# Swaps in a minibinder against Golgi phosphoprotein 3

The surface this binder covers on Golgi phosphoprotein 3 (GPP34) combines a hydrophobic patch of valines and phenylalanine, a cluster of arginines, and the exposed backbone at the start of a helix. The 63-residue minibinder meets it mainly through helices 1 and 3. All structures and binding changes described here are computed, not measured.

Target sequence: MELSLAEQLVLLSYDDATGRPLVPINHIDCGIEGAVLLSLANAGRIVIRRGHVEVADHTPTGDPSQDAALDEISDDNKGHAPDWWIYHLASPHHRQRLLDNLVGKGVLRREDHRVVGVFHRPRYPMIDPTAEKAMVDRIRNVVNRIAEPDRDSVSLLALSHTMLLDRHYFPEINHDDMRHRVMELAEGEWAAPAVGKVIYAMNMAVMAAITGGIASSSTAAVSAT

Starting binder: STPEEDMKLINEMLQFVKDHFGPNAMSKKDRAYVDMLVAKGFYDDAIEQLLDVLDRLEAEEKQ

This is the structural model for those sequences.
Amino acid sequence: MELSLAEQLVLLSYDDATGRPLVPINHIDCGIEGAVLLSLANAGRIVIRRGHVEVADHTPTGDPSQDAALDEISDDNKGHAPDWWIYHLASPHHRQRLLDNLVGKGVLRREDHRVVGVFHRPRYPMIDPTAEKAMVDRIRNVVNRIAEPDRDSVSLLALSHTMLLDRHYFPEINHDDMRHRVMELAEGEWAAPAVGKVIYAMNMAVMAAITGGIASSSTAAVSAT
Amino acid sequence: STPEEDMKLINEMLQFVKDHFGPNAMSKKDRAYVDMLVAKGFYDDAIEQLLDVLDRLEAEEKQ
């Protein structure tokens, strides 16, 4: 089963049994857009030049989320930093579409969670754990130096760490050790320097978007639409 | 859902707590957290917090 980086991140963001979010939904929305931008960069469609996101190749990737973001970046005449784009692109509708995609792929199911018989909200418990187990096992092996790092695994690990999701999947790994390993992977010689720099830059942008909600909440709320 | 729809739901949940569990059933800490989330525009997170409060209050009544 092939999942985009954004779909992988969404899958990790929800508890398998209950379908409840494992981290604040604000973190999930920022992480989703970080994953979209990182996917575009990894596919050679965008670059970060002098702190701004620029289109390097407008050819569609074939992923609706990535292609919609690519079109918006291409239409922009002003130039913006990656954290600005994360704020701009973040949307509950986008998160919902990704959840719906995972339901359509038979990975999640949708159920109605009712509270006091009056209020309800959809939950997305997991049906088929195969993809998640493979993702988590692969990341664990890269962290523990059992498997060679690769772009996709390092991208997912770095985003998961930035969103504080790694604590839920790797409680056996000390937080400081995980932080050091993530930094080592982002700066390491396992890939061309440009790959590590893009992963690092995008994770810094996700962190800025997450923490900027605290420091500039009115601006973040307007930008998030 | 829209921000307006989310705020309507949040207000309905707050009123339900008051009407069915009492004006002091929700702790000051829980209320302040919800208010902070709403002020930041994090409506989905505010709704999740209120669902947790309602679940807890319902469980306490059934004991």

## L37N

Binder Leu37, in helix 2, makes no lasting contact with the target. Predicted binding improves after L37N, and this mutant becomes the best design so far. Asn37 is also off the interface, though binder Asp55 gains a hydrogen bond to target His113. Any benefit is probably indirect.

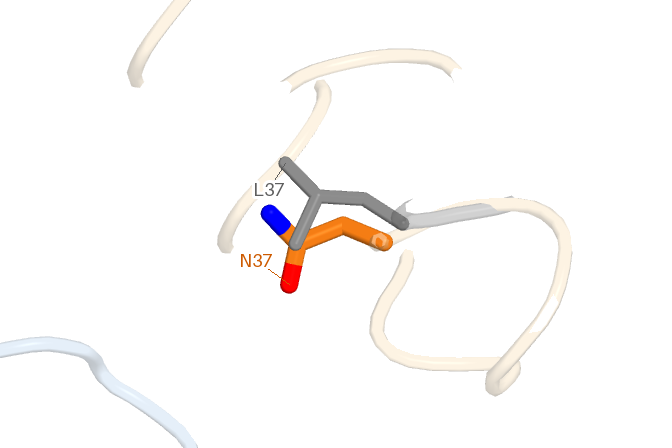
L37N, with no target residue close enough to draw; close-ups show old side chains in gray, new ones in orange and target residues in blue. Here and below, any dashes link polar atoms that lie close in one sampled model; only those that persist from model to model count as bonds in the text.

## F16S

Phe16 in binder helix 1 rests against target Val116, Val118 and Phe119. Carrying F16S, the binder forms a weaker modelled interaction than the best design so far, so Phe16 stays. Serine reaches only Phe119, and binder Leu54 loses target Val116. A small polar group likely leaves this hydrophobic patch poorly covered.

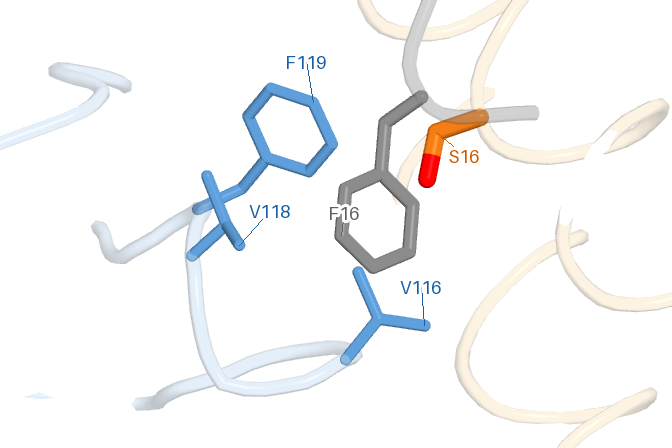
F16S beside target Val116, Val118 and Phe119.

## D44L+D55A+E58W

In binder helix 3, Asp44 touches target Ile25 and pairs with Arg95 and Arg121, Asp55 meets target Arg20, His113 and Val115, and Glu58 touches target Val116. The predicted outcome is a large loss, and the swaps are dropped. The mutant cannot be placed reliably on the target. Removing three acids near an arginine-rich surface may be responsible, but no single swap can be blamed.

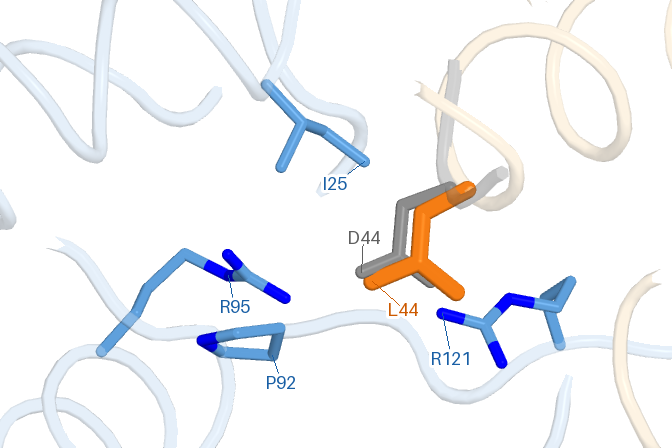
D44L with target Ile25, Pro92, Arg95 and Arg121.

## E61A

Binder Glu61 lies late in helix 3, without a steady target partner. Computed binding remains comparable after E61A, and the swap is set aside. Alanine finds no partner either, which fits a position outside the interface.

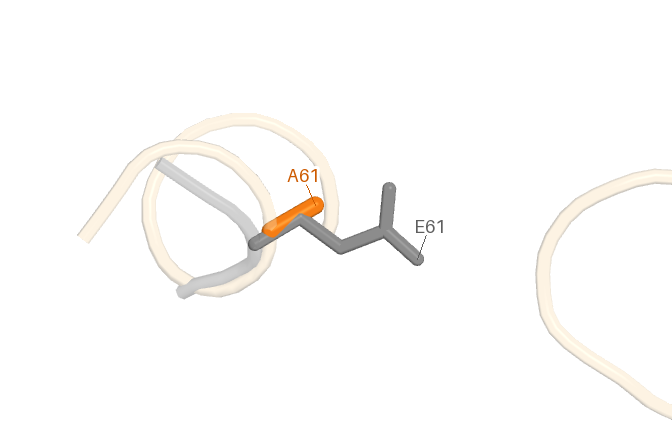
E61A, with no target residue near enough to show.

## E12Q+D52Q+L54V

Binder Glu12 grazes target Phe119, Asp52 forms a salt bridge with target Arg20, and Leu54 nestles against target Val115, Val116 and Phe119. With these swaps, the expected interaction is weaker, and none is kept. Gln12 still grazes Phe119, Gln52 only brushes Arg20, and Val54 misses Phe119. Binder Phe16 and Phe21 also lose contacts. Lost charge pairing and thinner packing could both contribute.

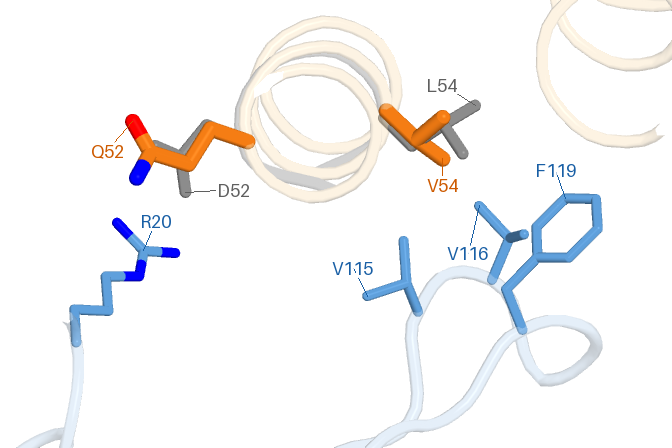
L54V and D52Q with target Arg20, Val115, Val116 and Phe119.

## D45P

Asp45, early in binder helix 3, sits against target Pro24 and Ile25 and hydrogen-bonds to the backbone of Ile25 and Asn26. D45P brings a large predicted loss and is discarded. Proline makes no stable contact, the binder shifts, and its Phe42 and Asp44 lose packing. Aspartate probably caps the target helix by accepting hydrogen bonds from exposed amides, which proline's side chain cannot do.

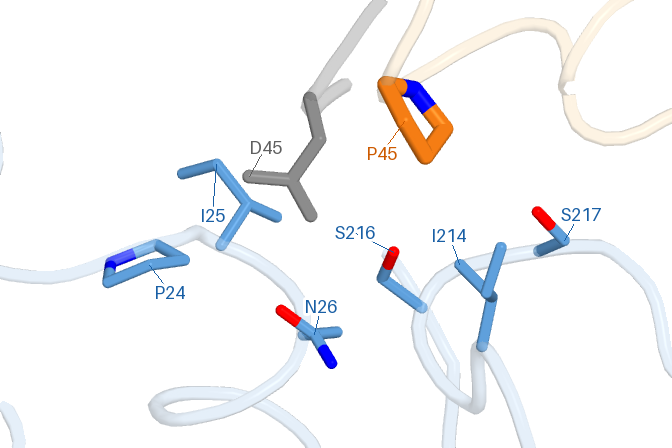
D45P with target Pro24, Ile25, Asn26 and Ile214.

## F42N

Phe42, in a binder loop, lies against target Asn26 and Gly213. Modelled binding is about the same after F42N, and Phe42 is retained. Asn42 touches only Asn26, suggesting that the ring's contact with Gly213 adds little.

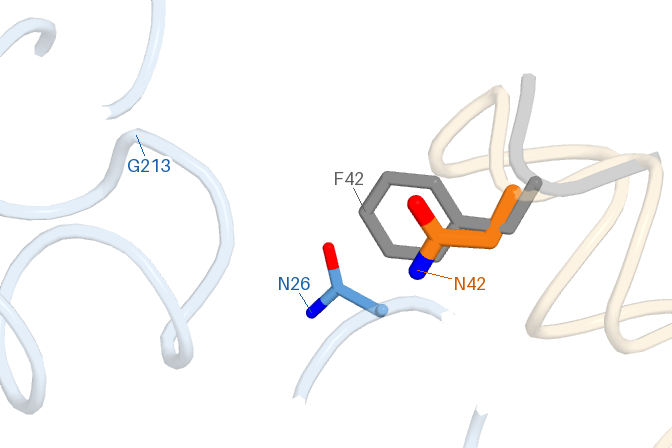
F42N beside target Asn26 and Gly213.

## M13Q+K40N+E48N

Binder Met13 touches target Phe119, Lys40 touches target Ile214, and Glu48 meets target Pro21 and Ile25 while pairing with Arg123. This mutant's predicted interaction is weaker than that of the best design so far, which stands. Gln13 keeps Phe119, Asn40 loses Ile214, and Asn48 keeps Ile25 but trades its salt bridge for hydrogen bonds to target Arg121. The missing charge may matter, though the swaps are not separated and other contacts also change.

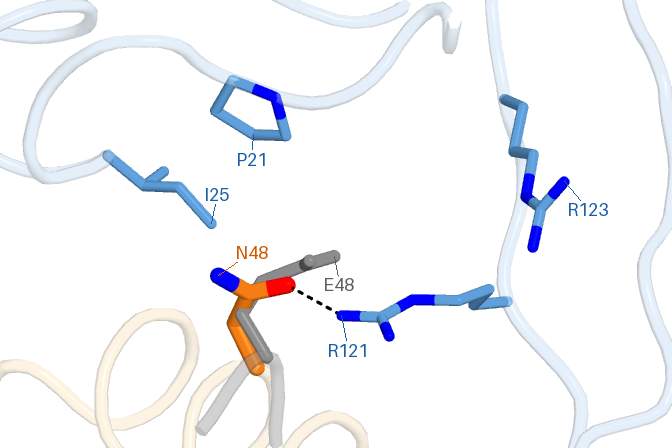
E48N with target Pro21, Ile25, Arg121 and Arg123.

## D45L

Leucine replaces binder Asp45, the hydrogen-bond partner of the backbone at target Ile25 and Asn26. The computed outcome is a large loss, so Asp45 stays. Leu45 touches only target Pro24, and binder Asp44 loses its salt bridge to target Arg95. Leucine branches like aspartate but has no side-chain acceptors, so shape alone appears insufficient.

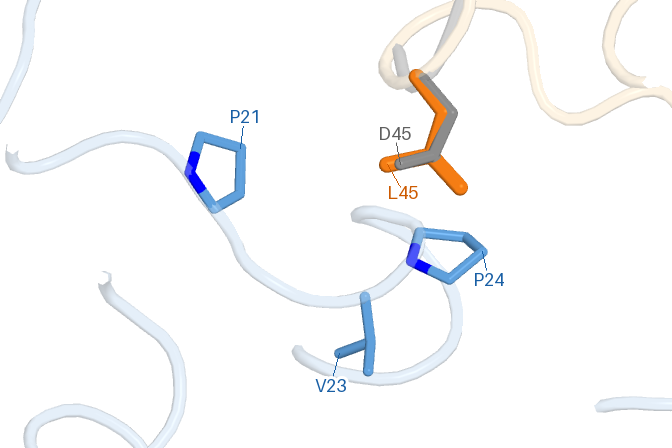
D45L with target Pro21, Val23 and Pro24, the old binder overlaid on the new pose.

## K40E+D45E+L54H

Binder Lys40 contacts target Ile214, Asp45 holds the start of the target helix, and Leu54 covers target Val115, Val116 and Phe119. Predicted binding deteriorates sharply, and the swaps are dropped. No dependable bound arrangement emerges. Glutamate may be too long for the backbone site and histidine too polar for the patch, but neither effect is separable from the charge reversal at position 40.

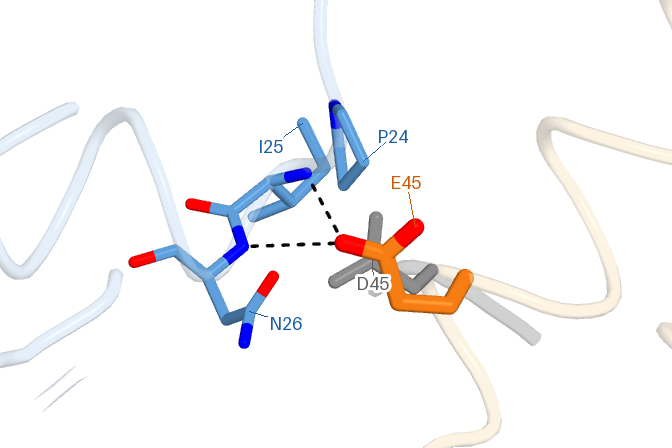
D45E with target Pro24, Ile25 and Asn26.

## D45M

A flexible methionine replaces binder Asp45, which meets target Pro24, Ile25 and Asn26. Carrying D45M, the binder has a far weaker modelled interaction, and the swap is rejected. The binder shifts, leaving Met45 just brushing target Asp29 and Pro92. Loss of the backbone hydrogen bonds is again the likely cause.

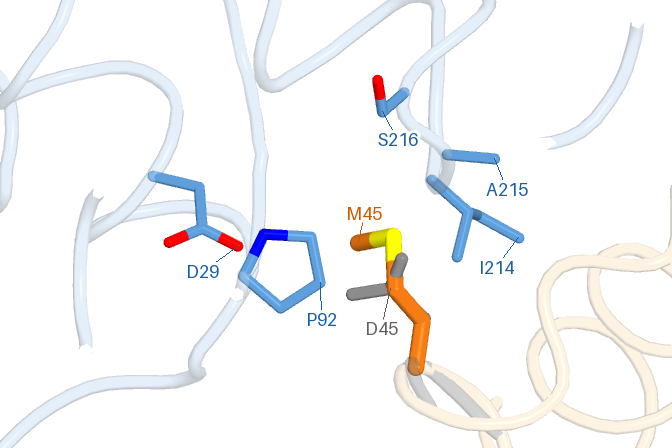
D45M with target Asp29, Pro92 and Ile214, the old binder overlaid on the new pose.

## D44W

Binder Asp44 touches target Ile25 and forms salt bridges with Arg95 and Arg121. The predicted outcome of D44W is an improvement, making L37N+D44W the best design so far. Trp44 lies against target Ile25 and Pro92, while target Arg121 finds new partners in binder Glu48, Asp52 and Asp55. Added nonpolar contact and this rearrangement may outweigh the lost pairings, which include those of Asp55 with target Arg20 and His113.

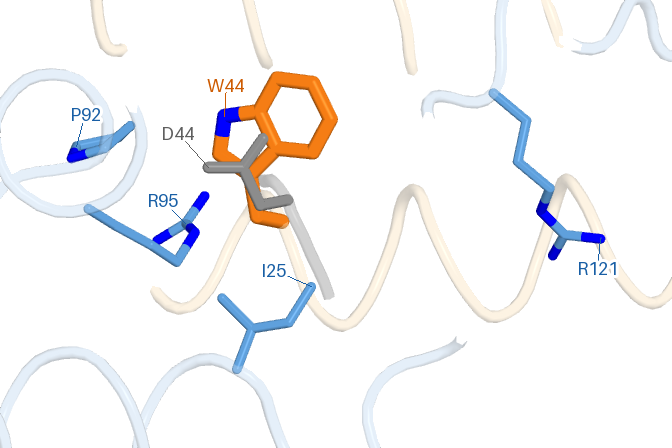
D44W with target Ile25, Pro92, Arg95 and Arg121.

## L51A

Leu51, midway along binder helix 3, leans on target Val115 and Arg121. Expected binding remains comparable after L51A, so the best design so far is unchanged. Ala51 keeps Val115, while binder Ile47 picks up target Arg121 and Glu12 settles against target Phe119. These contacts may offset the smaller side chain.

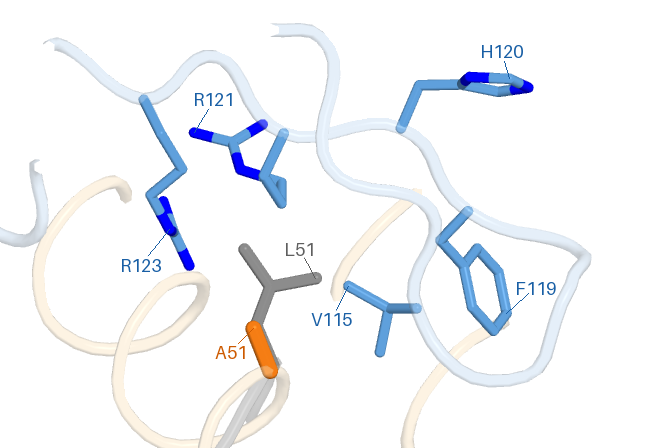
L51A with target Val115, Phe119, Arg121 and Arg123.

## W44D+L51A+E61A

Binder Trp44 touches target Ile25 and Pro92, Leu51 touches target Val115 and Arg121, and Glu61 has no steady partner. With these swaps, the predicted interaction is stronger, and the mutant becomes the best design so far. Asp44 keeps Ile25 and regains target Arg95, Ala51 holds Val115, and Ala61 stays free. Other contacts change as they do with L51A alone. Neither alanine helps by itself, and the contacts do not readily explain the combined gain.

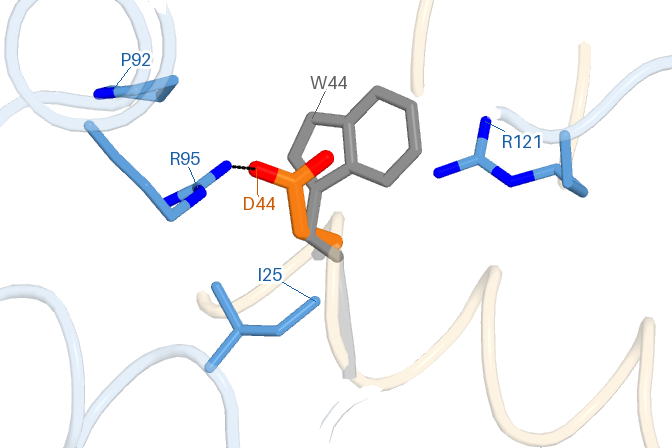
W44D with target Ile25, Pro92, Arg95 and Arg121.

## D55Y

Binder Asp55 pairs with target Arg20 and hydrogen-bonds to His113. D55Y produces a loss in computed binding and is not kept. Tyr55 rests against target Arg20 and Val115 without either polar interaction, and binder Glu12 loses target Phe119. Ring packing seems a poor substitute for the charge.

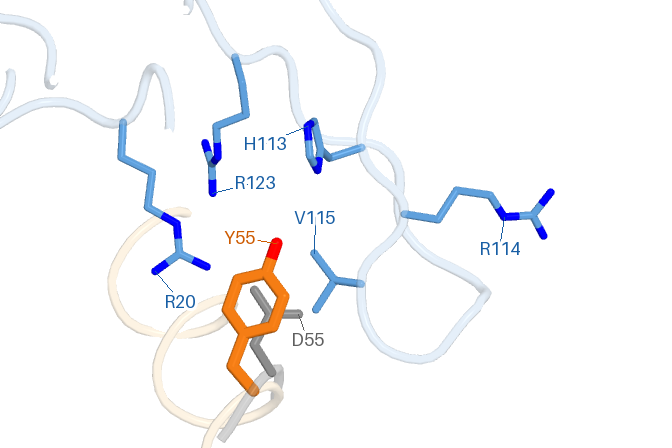
D55Y with target Arg20, His113 and Val115.

## G41V

Binder Gly41, in the loop between helices 2 and 3, has no persistent target contact. Predicted binding deteriorates greatly after G41V, so glycine stays. The mutant's placement is uncertain, leaving no contacts to interpret. The turn may need backbone angles that glycine adopts easily and branched valine resists.

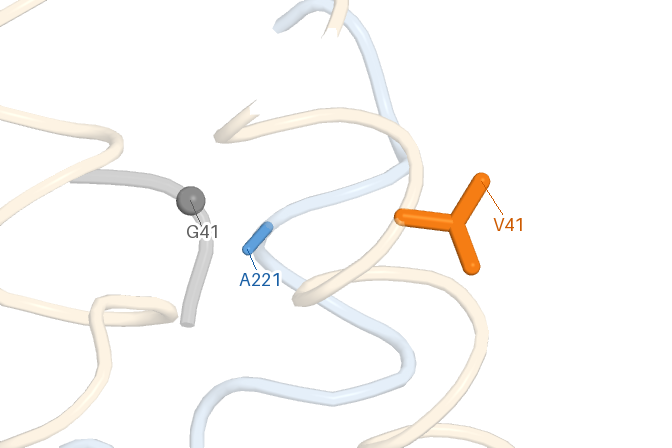
G41V near target Ala221, the mutant overlaid on the earlier design's pose.

## D55E

This swap lengthens binder Asp55, the partner of target Arg20 and His113. The modelled interaction matches that of the best design so far, which keeps Asp55. Glu55 preserves both the salt bridge and the hydrogen bond, suggesting that the carboxylate matters more here than its exact reach.

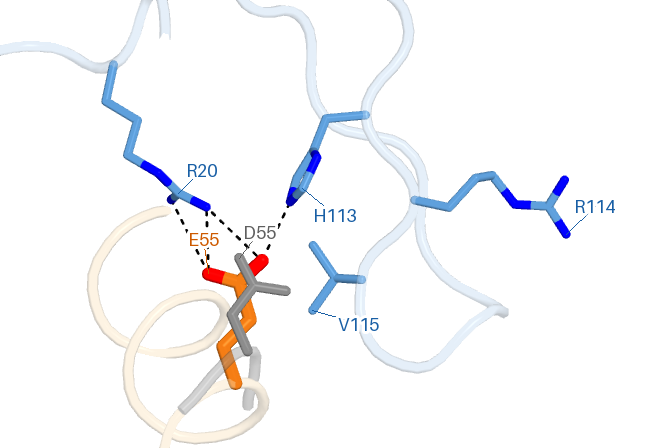
D55E with target Arg20, His113, Arg114 and Val115.

## L9V+E12L+D44E

Binder Leu9 and Glu12 contact target Phe119, while Asp44 meets target Ile25 and Arg95. The predicted outcome is essentially no change, and the swaps are not carried forward. Val9 loses Phe119 and Leu12 keeps it. Glu44 retains both partners but approaches the like-charged target Asp29, and binder Glu48 gains target Pro21. Small gains and losses may cancel.

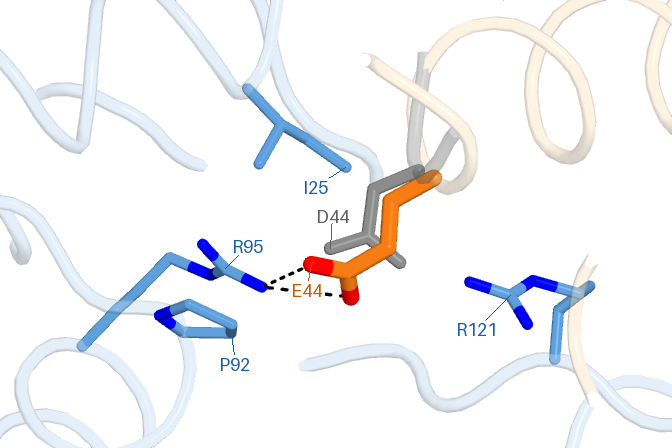
D44E with target Ile25, Pro92, Arg95 and Arg121.

## L37N+L51A+E61A in the complex

The best design overall carries L37N+L51A+E61A. Its interface is confidently modelled, and its predicted binding is far better than that of the starting binder.

Final binder: STPEEDMKLINEMLQFVKDHFGPNAMSKKDRAYVDMNVAKGFYDDAIEQLADVLDRLEAEAKQ

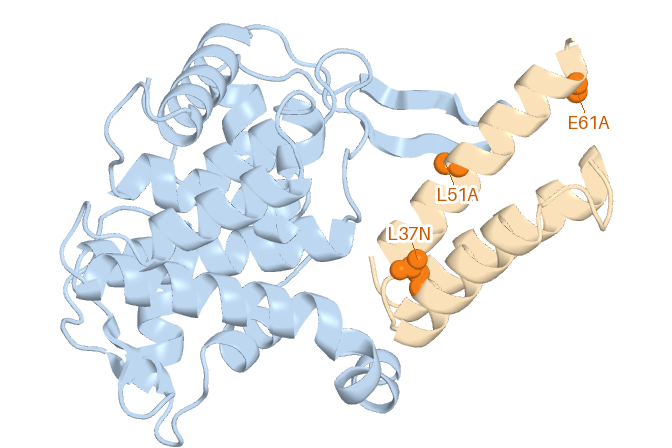
The final complex, with the target in pale blue, the binder in pale orange, and L37N, L51A and E61A as orange spheres.

The predictions favor aspartate at binder position 45, facing the backbone of target Ile25 and Asn26. Proline, leucine and methionine each fare far worse there, as does a combination containing glutamate. They also favor large hydrophobic side chains over target Val115, Val116, Val118 and Phe119: binder Phe16 and, on evidence from combined swaps only, Leu54.

Along binder helix 3, acids at 48, 52 and 55 complement the target's arginines, though only 55 is tested alone, where aspartate or glutamate serves. Position 44 accepts aspartate or tryptophan, 42 tolerates asparagine, and 51 and 61 can be alanine. Away from the interface, the predictions prefer asparagine to leucine at 37. They argue against serine at 16, tyrosine at 55, removing several helix 3 acids at once, and valine in place of the loop's Gly41.